How does a small protein settle into a site where greasy side chains sit among charged ones? Shikimate kinase from Bacillota presents such a surface, with phenylalanine, methionine and leucines interspersed among arginines, lysines and carboxylates. Covering nonpolar atoms is generally favorable, whereas taking water away from a charge has a cost that a polar partner must repay. Here a 66-residue minibinder is altered a few substitutions at a time, each trial starting from the best design so far and being compared with it. All structures and outcomes are predictions from a model, and none has been checked by experiment.

Target sequence: MKNIILIGFMGSGKSTIGRKLSEKYGLKHIDTDWYIEKEQNMKISDIFSKKGEEYFRNLETECIKKLIDRYKDNIVVSVGGGLPVKDVNRKLLHTLGTVVYLKAEVSTLENRLSGDNKRPLLKGGDLHGKIISLMEKRQAIYEQTSDLIVKTDGLQCIDVVKIIKEEIDNENIGN

Starting binder: DPDADFSPEELKKIKKYIKKEIAAVAHGDIDREIAFLLMVEGLKLSPKQVKRLLKKHFPGQGEYFQ

Computed backbone of the complex, before any changes:
Amino acid sequence: MKNIILIGFMGSGKSTIGRKLSEKYGLKHIDTDWYIEKEQNMKISDIFSKKGEEYFRNLETECIKKLIDRYKDNIVVSVGGGLPVKDVNRKLLHTLGTVVYLKAEVSTLENRLSGDNKRPLLKGGDLHGKIISLMEKRQAIYEQTSDLIVKTDGLQCIDVVKIIKEEIDNENIGN
Amino acid sequence: DPDADFSPEELKKIKKYIKKEIAAVAHGDIDREIAFLLMVEGLKLSPKQVKRLLKKHFPGQGEYFQ
């Protein structure tokens, strides 16, 4: 089975869908953030806070290169939300497999981010507008990167898993 | 010394807040520019104070000093 790459914002269901694809179809499930944490013996937040963004983003690039080298097929990869932002990483993801964007509406993502009462300033002024603009810019990157877009609002995980499998099967048949 | 204006309890809360926003950047929820603005607004500190706290307590975050 061709490799499946799941992209999207944190909370889009990448980890859950990746695990269900793994269980249902016998794929190895790999989460890039968890892979990096295991290799570094350190949490992502600590790597980021102590060593910075550039260092962490380089670990993400090296992670994908290692997966390309090690796995020809039969994996599903849940990708960290920031990983597709670098152009080189987008190219590496396409080398690794079929890229599936788990898309939620901006309003859904905004509600998720704003639901923390410790961030009431997100609802006001220029900061709110900047966050919406960032989300829209990020969604454009995910759309440009993806081979398949699955809109997840209103769907159960089992429905998303079935859609992905059907699209992957159609790709293999339609050669 | 960026810590001189704060009690130990205040500094602990400030560091916890800054850690939260740094983690959000790592997870890809926000970018570092948004995280910096959230630190300034959320802590009610000047940009200079936040940069000095980042430099002392989060040295891997050099990109905020630019």

The binder's first helix rests against target F48 and pairs its E21 with target R119. The following loop reaches target M10, L113 and R138, the second helix covers target L127, K130 and I131, and the fourth helix meets target F48 to K50.

Trial 1, A23L/L38F/Y64N, scores about level with the start and is not kept. Binder L23 makes fuller contact with target S45, F38 trades target L127 for R119 and I131, and N64 finds no stable partner. Lost contacts at binder D31 and Q61 may offset any gains.

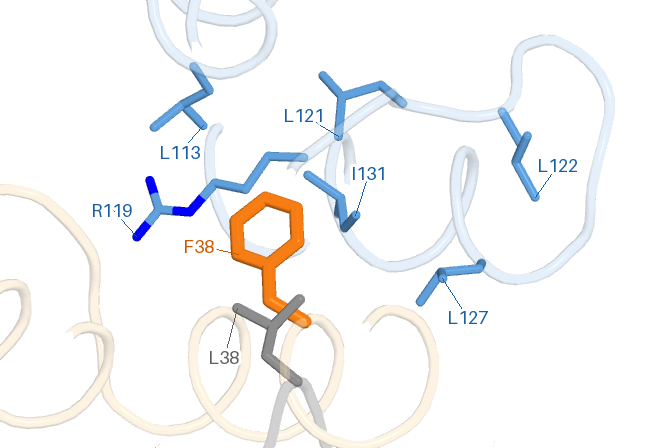
L38F near target R119, L127 and I131, with the old side chain gray, the new one orange and target residues blue. These views use one predicted model apiece and draw its polar contacts as dashes; only those that persist from model to model count as bonds in the text.

Trial 2, H27I/I30V/R32Y, is predicted to bind more weakly. Originally, binder H27 lies against target M10 and I30 against target L113. The variant cannot be placed reliably, so disruption of those contacts is only a possible cause.

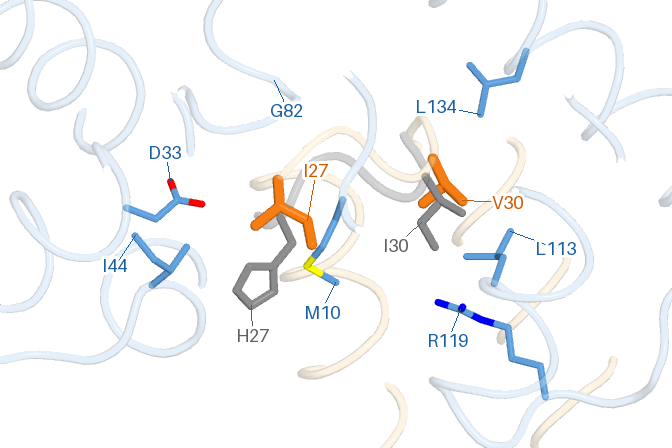
H27I/I30V near target M10, D33 and L113.

In trial 3, K20A/H27K/E63K scores below the start and yields no trustworthy arrangement. Alanine cannot form the salt bridge that binder K20 makes with target D116, although the other substitutions may matter too.

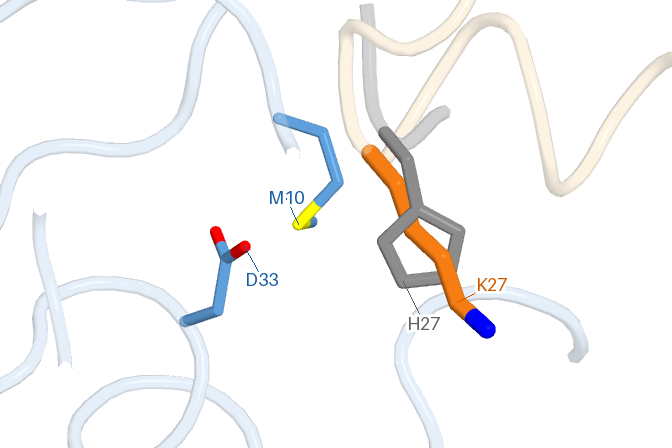
H27K near target M10 and D33.

Trial 4, V25L/D29Q/E41K, is favored by the calculation. Binder L25 preserves valine's contact with target F48 and its backbone hydrogen bond to R57. In the loop, the longer, neutral Q29 touches target L113 as well as M10. Binder K41 largely lets go of target L121, while E33 gains a salt bridge with target K130. Broader loop packing may help, but no substitution is isolated. All three are carried forward.

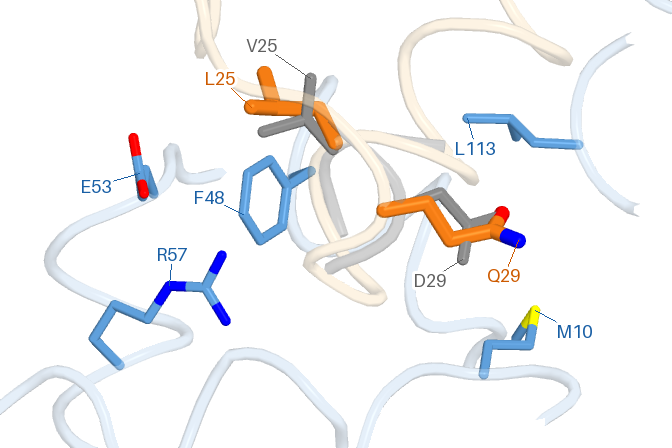
V25L/D29Q near target M10, F48, R57 and L113.

With A24E/G28E/R32H, trial 5 scores far below the best design so far, and its placement is uncertain. Binder G28 had hydrogen-bonded through its backbone to target R138, and R32 had paired with target E53. The loop may need glycine's small size or flexibility, and a mostly neutral histidine is a poor salt-bridge partner.

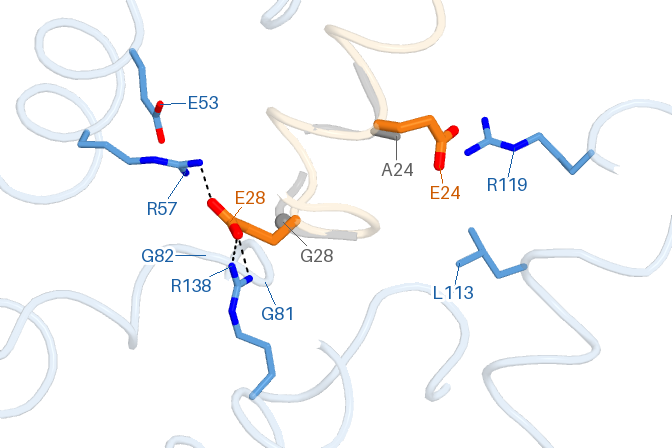
A24E/G28E near target R57, R119 and R138.

Trial 6, L25V/I34E, is predicted to bind far worse, with no dependable complex. Valine at binder position 25 was accommodated at the start, so suspicion falls on I34E. It puts a charge where isoleucine nestled against target K130, I131 and L134, a largely nonpolar patch.

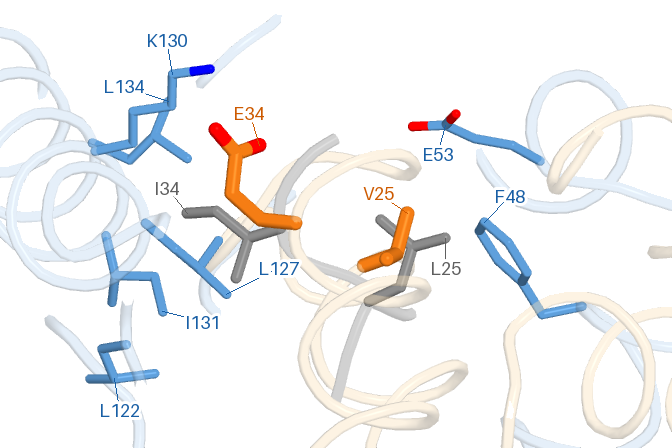
L25V/I34E near target F48, I131 and L134.

In trial 7, E21Q/H27K/Q29D is disfavored. Neutral Q21 loses the binder's salt bridge to target R119, and D29 no longer reaches target L113. Binder K27 leaves target M10, lying against D33 and forming a backbone hydrogen bond with G82. The first two losses plausibly outweigh the new contacts.

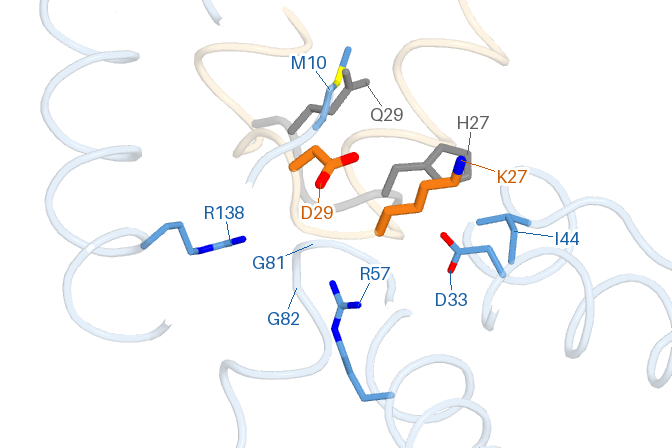
H27K/Q29D near target M10, D33 and G82.

Trial 8, K19Q/K20Y/I34W, scores far below the best design so far and has no reliable binding geometry. Binder K20 had donated a hydrogen bond to the backbone of target K118. Tryptophan keeps position 34 hydrophobic but may be too bulky beside target I131 and L134.

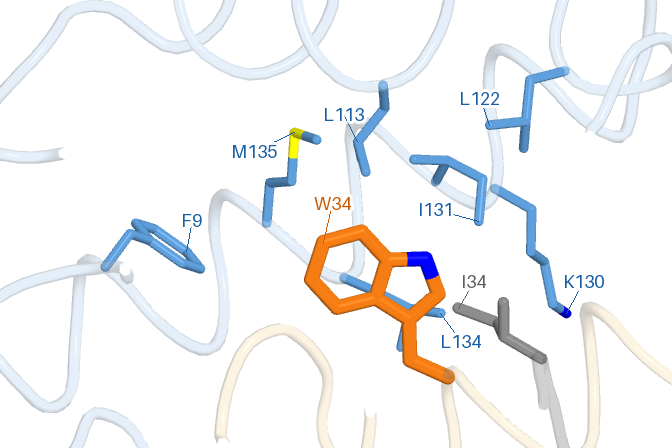
I34W near target K130, I131 and L134.

Trial 9, Q61A/Y64N, is predicted to bind more tightly. In the fourth helix, Q61 had used its side chain to bond to the backbone of target F48. A61 instead makes backbone-to-backbone hydrogen bonds with target F48 and S49, while still touching F48. Binder N64 bonds to the backbone of target E53, whereas tyrosine had no lasting contact. Since N64 was unengaged in trial 1, the smaller alanine may help this helix approach. Both substitutions are kept.

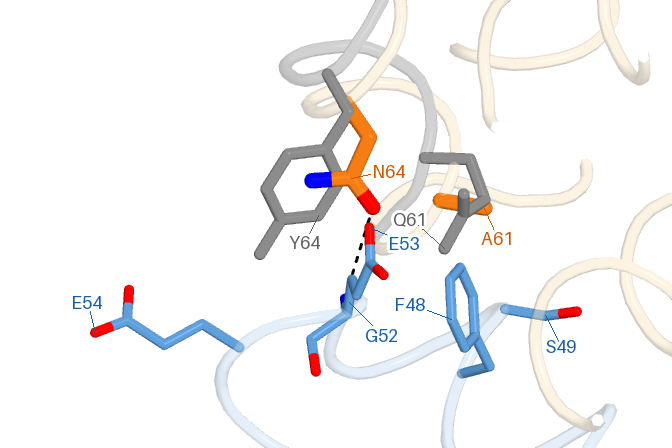
Q61A/Y64N near target F48, S49 and E53.

In trial 10, K20A/D31K/G42Y is strongly disfavored. It removes the binder lysine bonded to the backbone of target N117, reverses a loop charge beside target L134 and adds bulk near target L121. Without a credible structure, the cause remains open.

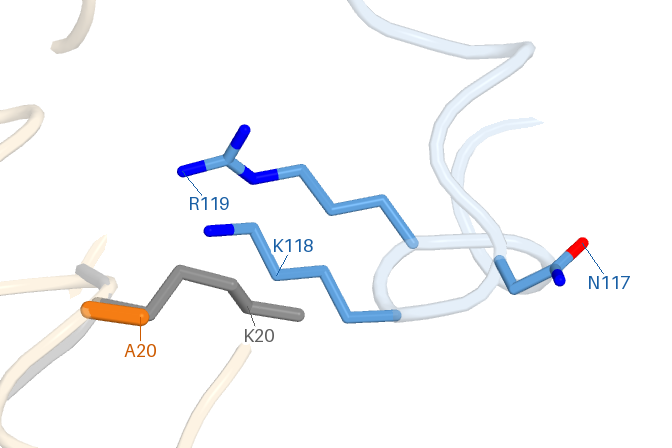
K20A near target N117, K118 and R119.

Trial 11, A24D/P59N/G60Y, is predicted to bind much more weakly. Binder D24 gains a salt bridge with target R119, and N59 bonds to the backbone of target K50. However, Y60 exchanges glycine's backbone bond with target S49 for contact with F48, and binder K20 and E21 stop packing against target R119. New contacts apparently can cost more than they return when they displace existing ones.

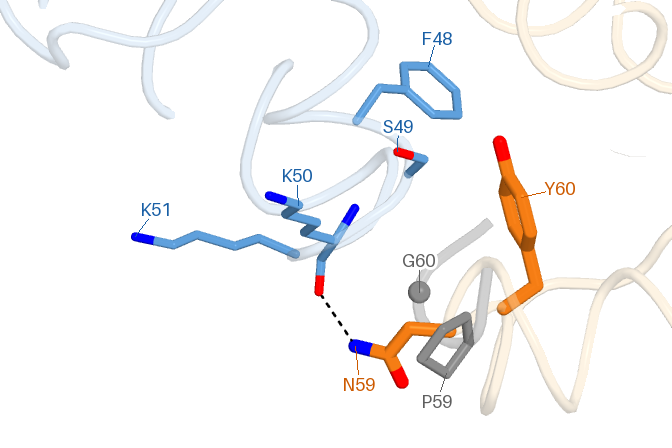
P59N/G60Y near target F48, S49 and K50, with the old binder laid onto the new pose.

With I22V/A61R/N64H, trial 12 scores far below the best design so far. Binder V22 still touches target F48, and R61 forms a salt bridge with target E53, but the hydrogen bonds made by A61 and N64 disappear. Close backbone pairing seems more valuable here than an added charge pair.

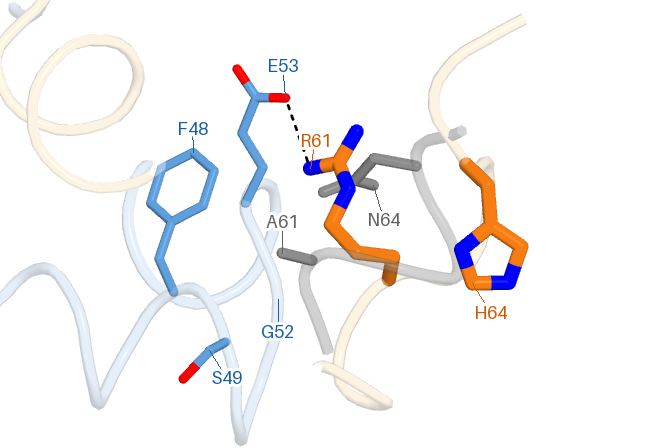
A61R/N64H near target F48, S49 and E53.

Trial 13, K20W/A23K, is predicted to bind worse. Binder W20 leans on target K118, giving up lysine's contacts with N117 and R119, while K23 meets target S45. Packing is also lost at binder E21, H27 and L38, suggesting a wider disturbance.

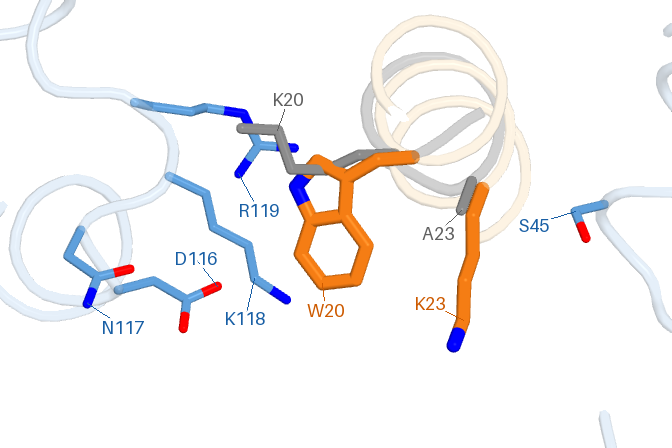
K20W/A23K near target S45, K118 and R119.

In trial 14, D31V/L37V is heavily disfavored, and the model cannot settle on a placement. Binder D31 had rested on target L134, and L37 on target L127 and K130. Valine is shorter than leucine and less suited to a helix, which may weaken that patch, though the loop substitution could equally be responsible.

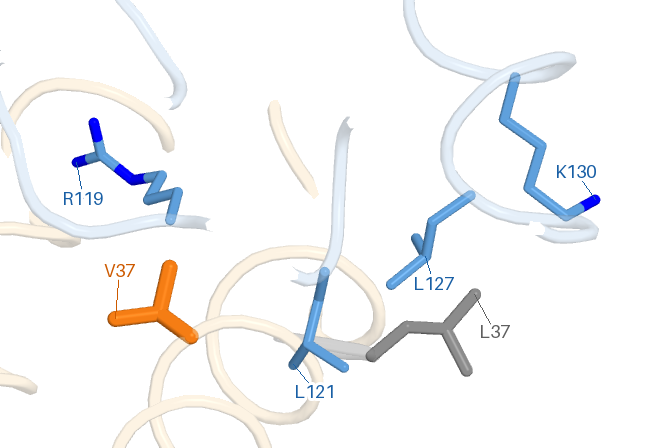
L37V near target L127 and K130, with the variant laid onto the earlier design's pose.

Trial 15, A23L/H27K/R32K, scores above the best design so far. Where alanine only grazed target S45, binder L23 covers both I44 and S45. Binder K27 keeps contact with target I44, leaves M10 and shifts its backbone bond from G82 to G81. Binder K32 gives up the salt bridge to target E53, whose side chain now bonds to binder N64. Added nonpolar packing may explain the gain, yet A23L appeared in a neutral trial and H27K in two unfavorable ones, so context probably matters. All three are retained.

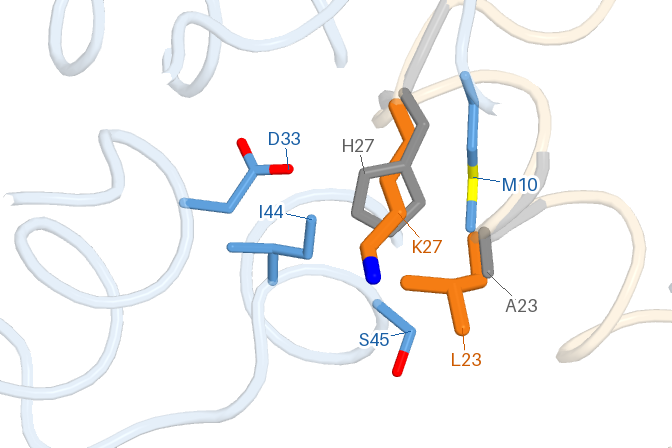
A23L/H27K near target M10, I44 and S45.

Trial 16, E33Y/G60Y/N64H, is predicted to bind far more weakly. It replaces the binder residues that form a salt bridge with target K130, a backbone bond with S49 and a hydrogen bond with E53. No convincing complex emerges to show which matters most.

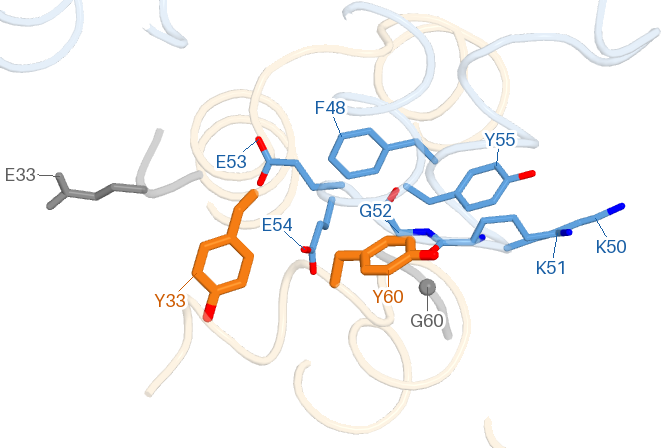
E33Y/G60Y with target F48, K50 and E53, the variant laid onto the earlier design's pose.

The best design overall comes from trial 15. It carries A23L/V25L/H27K/D29Q/R32K/E41K/Q61A/Y64N, scores far above the start and has a confidently modelled interface.

Final binder: DPDADFSPEELKKIKKYIKKEILALAKGQIDKEIAFLLMVKGLKLSPKQVKRLLKKHFPGAGENFQ

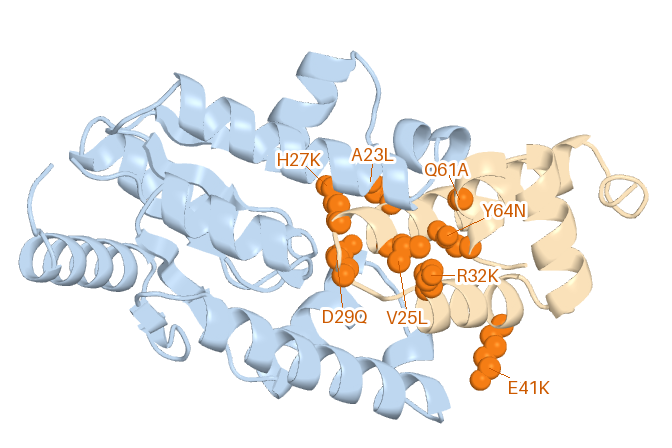
The final complex, with the target pale blue, the binder pale orange and side chains that differ from the start as orange spheres.

Against this target, the predictions favor two groups of aliphatic side chains: binder I22, L23, L25 and A26 around target I44 and F48, and binder I34, L37 and L38 along the patch from target L121 to L134. Polar partners flank them, with binder E21 facing target R119, E33 facing target K130 and N64 bonding to target E53, while binder Q29 spans target M10 and L113. Small residues are favored at binder positions 28, 60 and 61, where the backbone makes the hydrogen bonds. Because substitutions came in groups, the cautions are inferences: avoid enlarging those small residues, putting charge or great bulk at position 34, shortening L37, or replacing K20, D31 or the paired glutamates.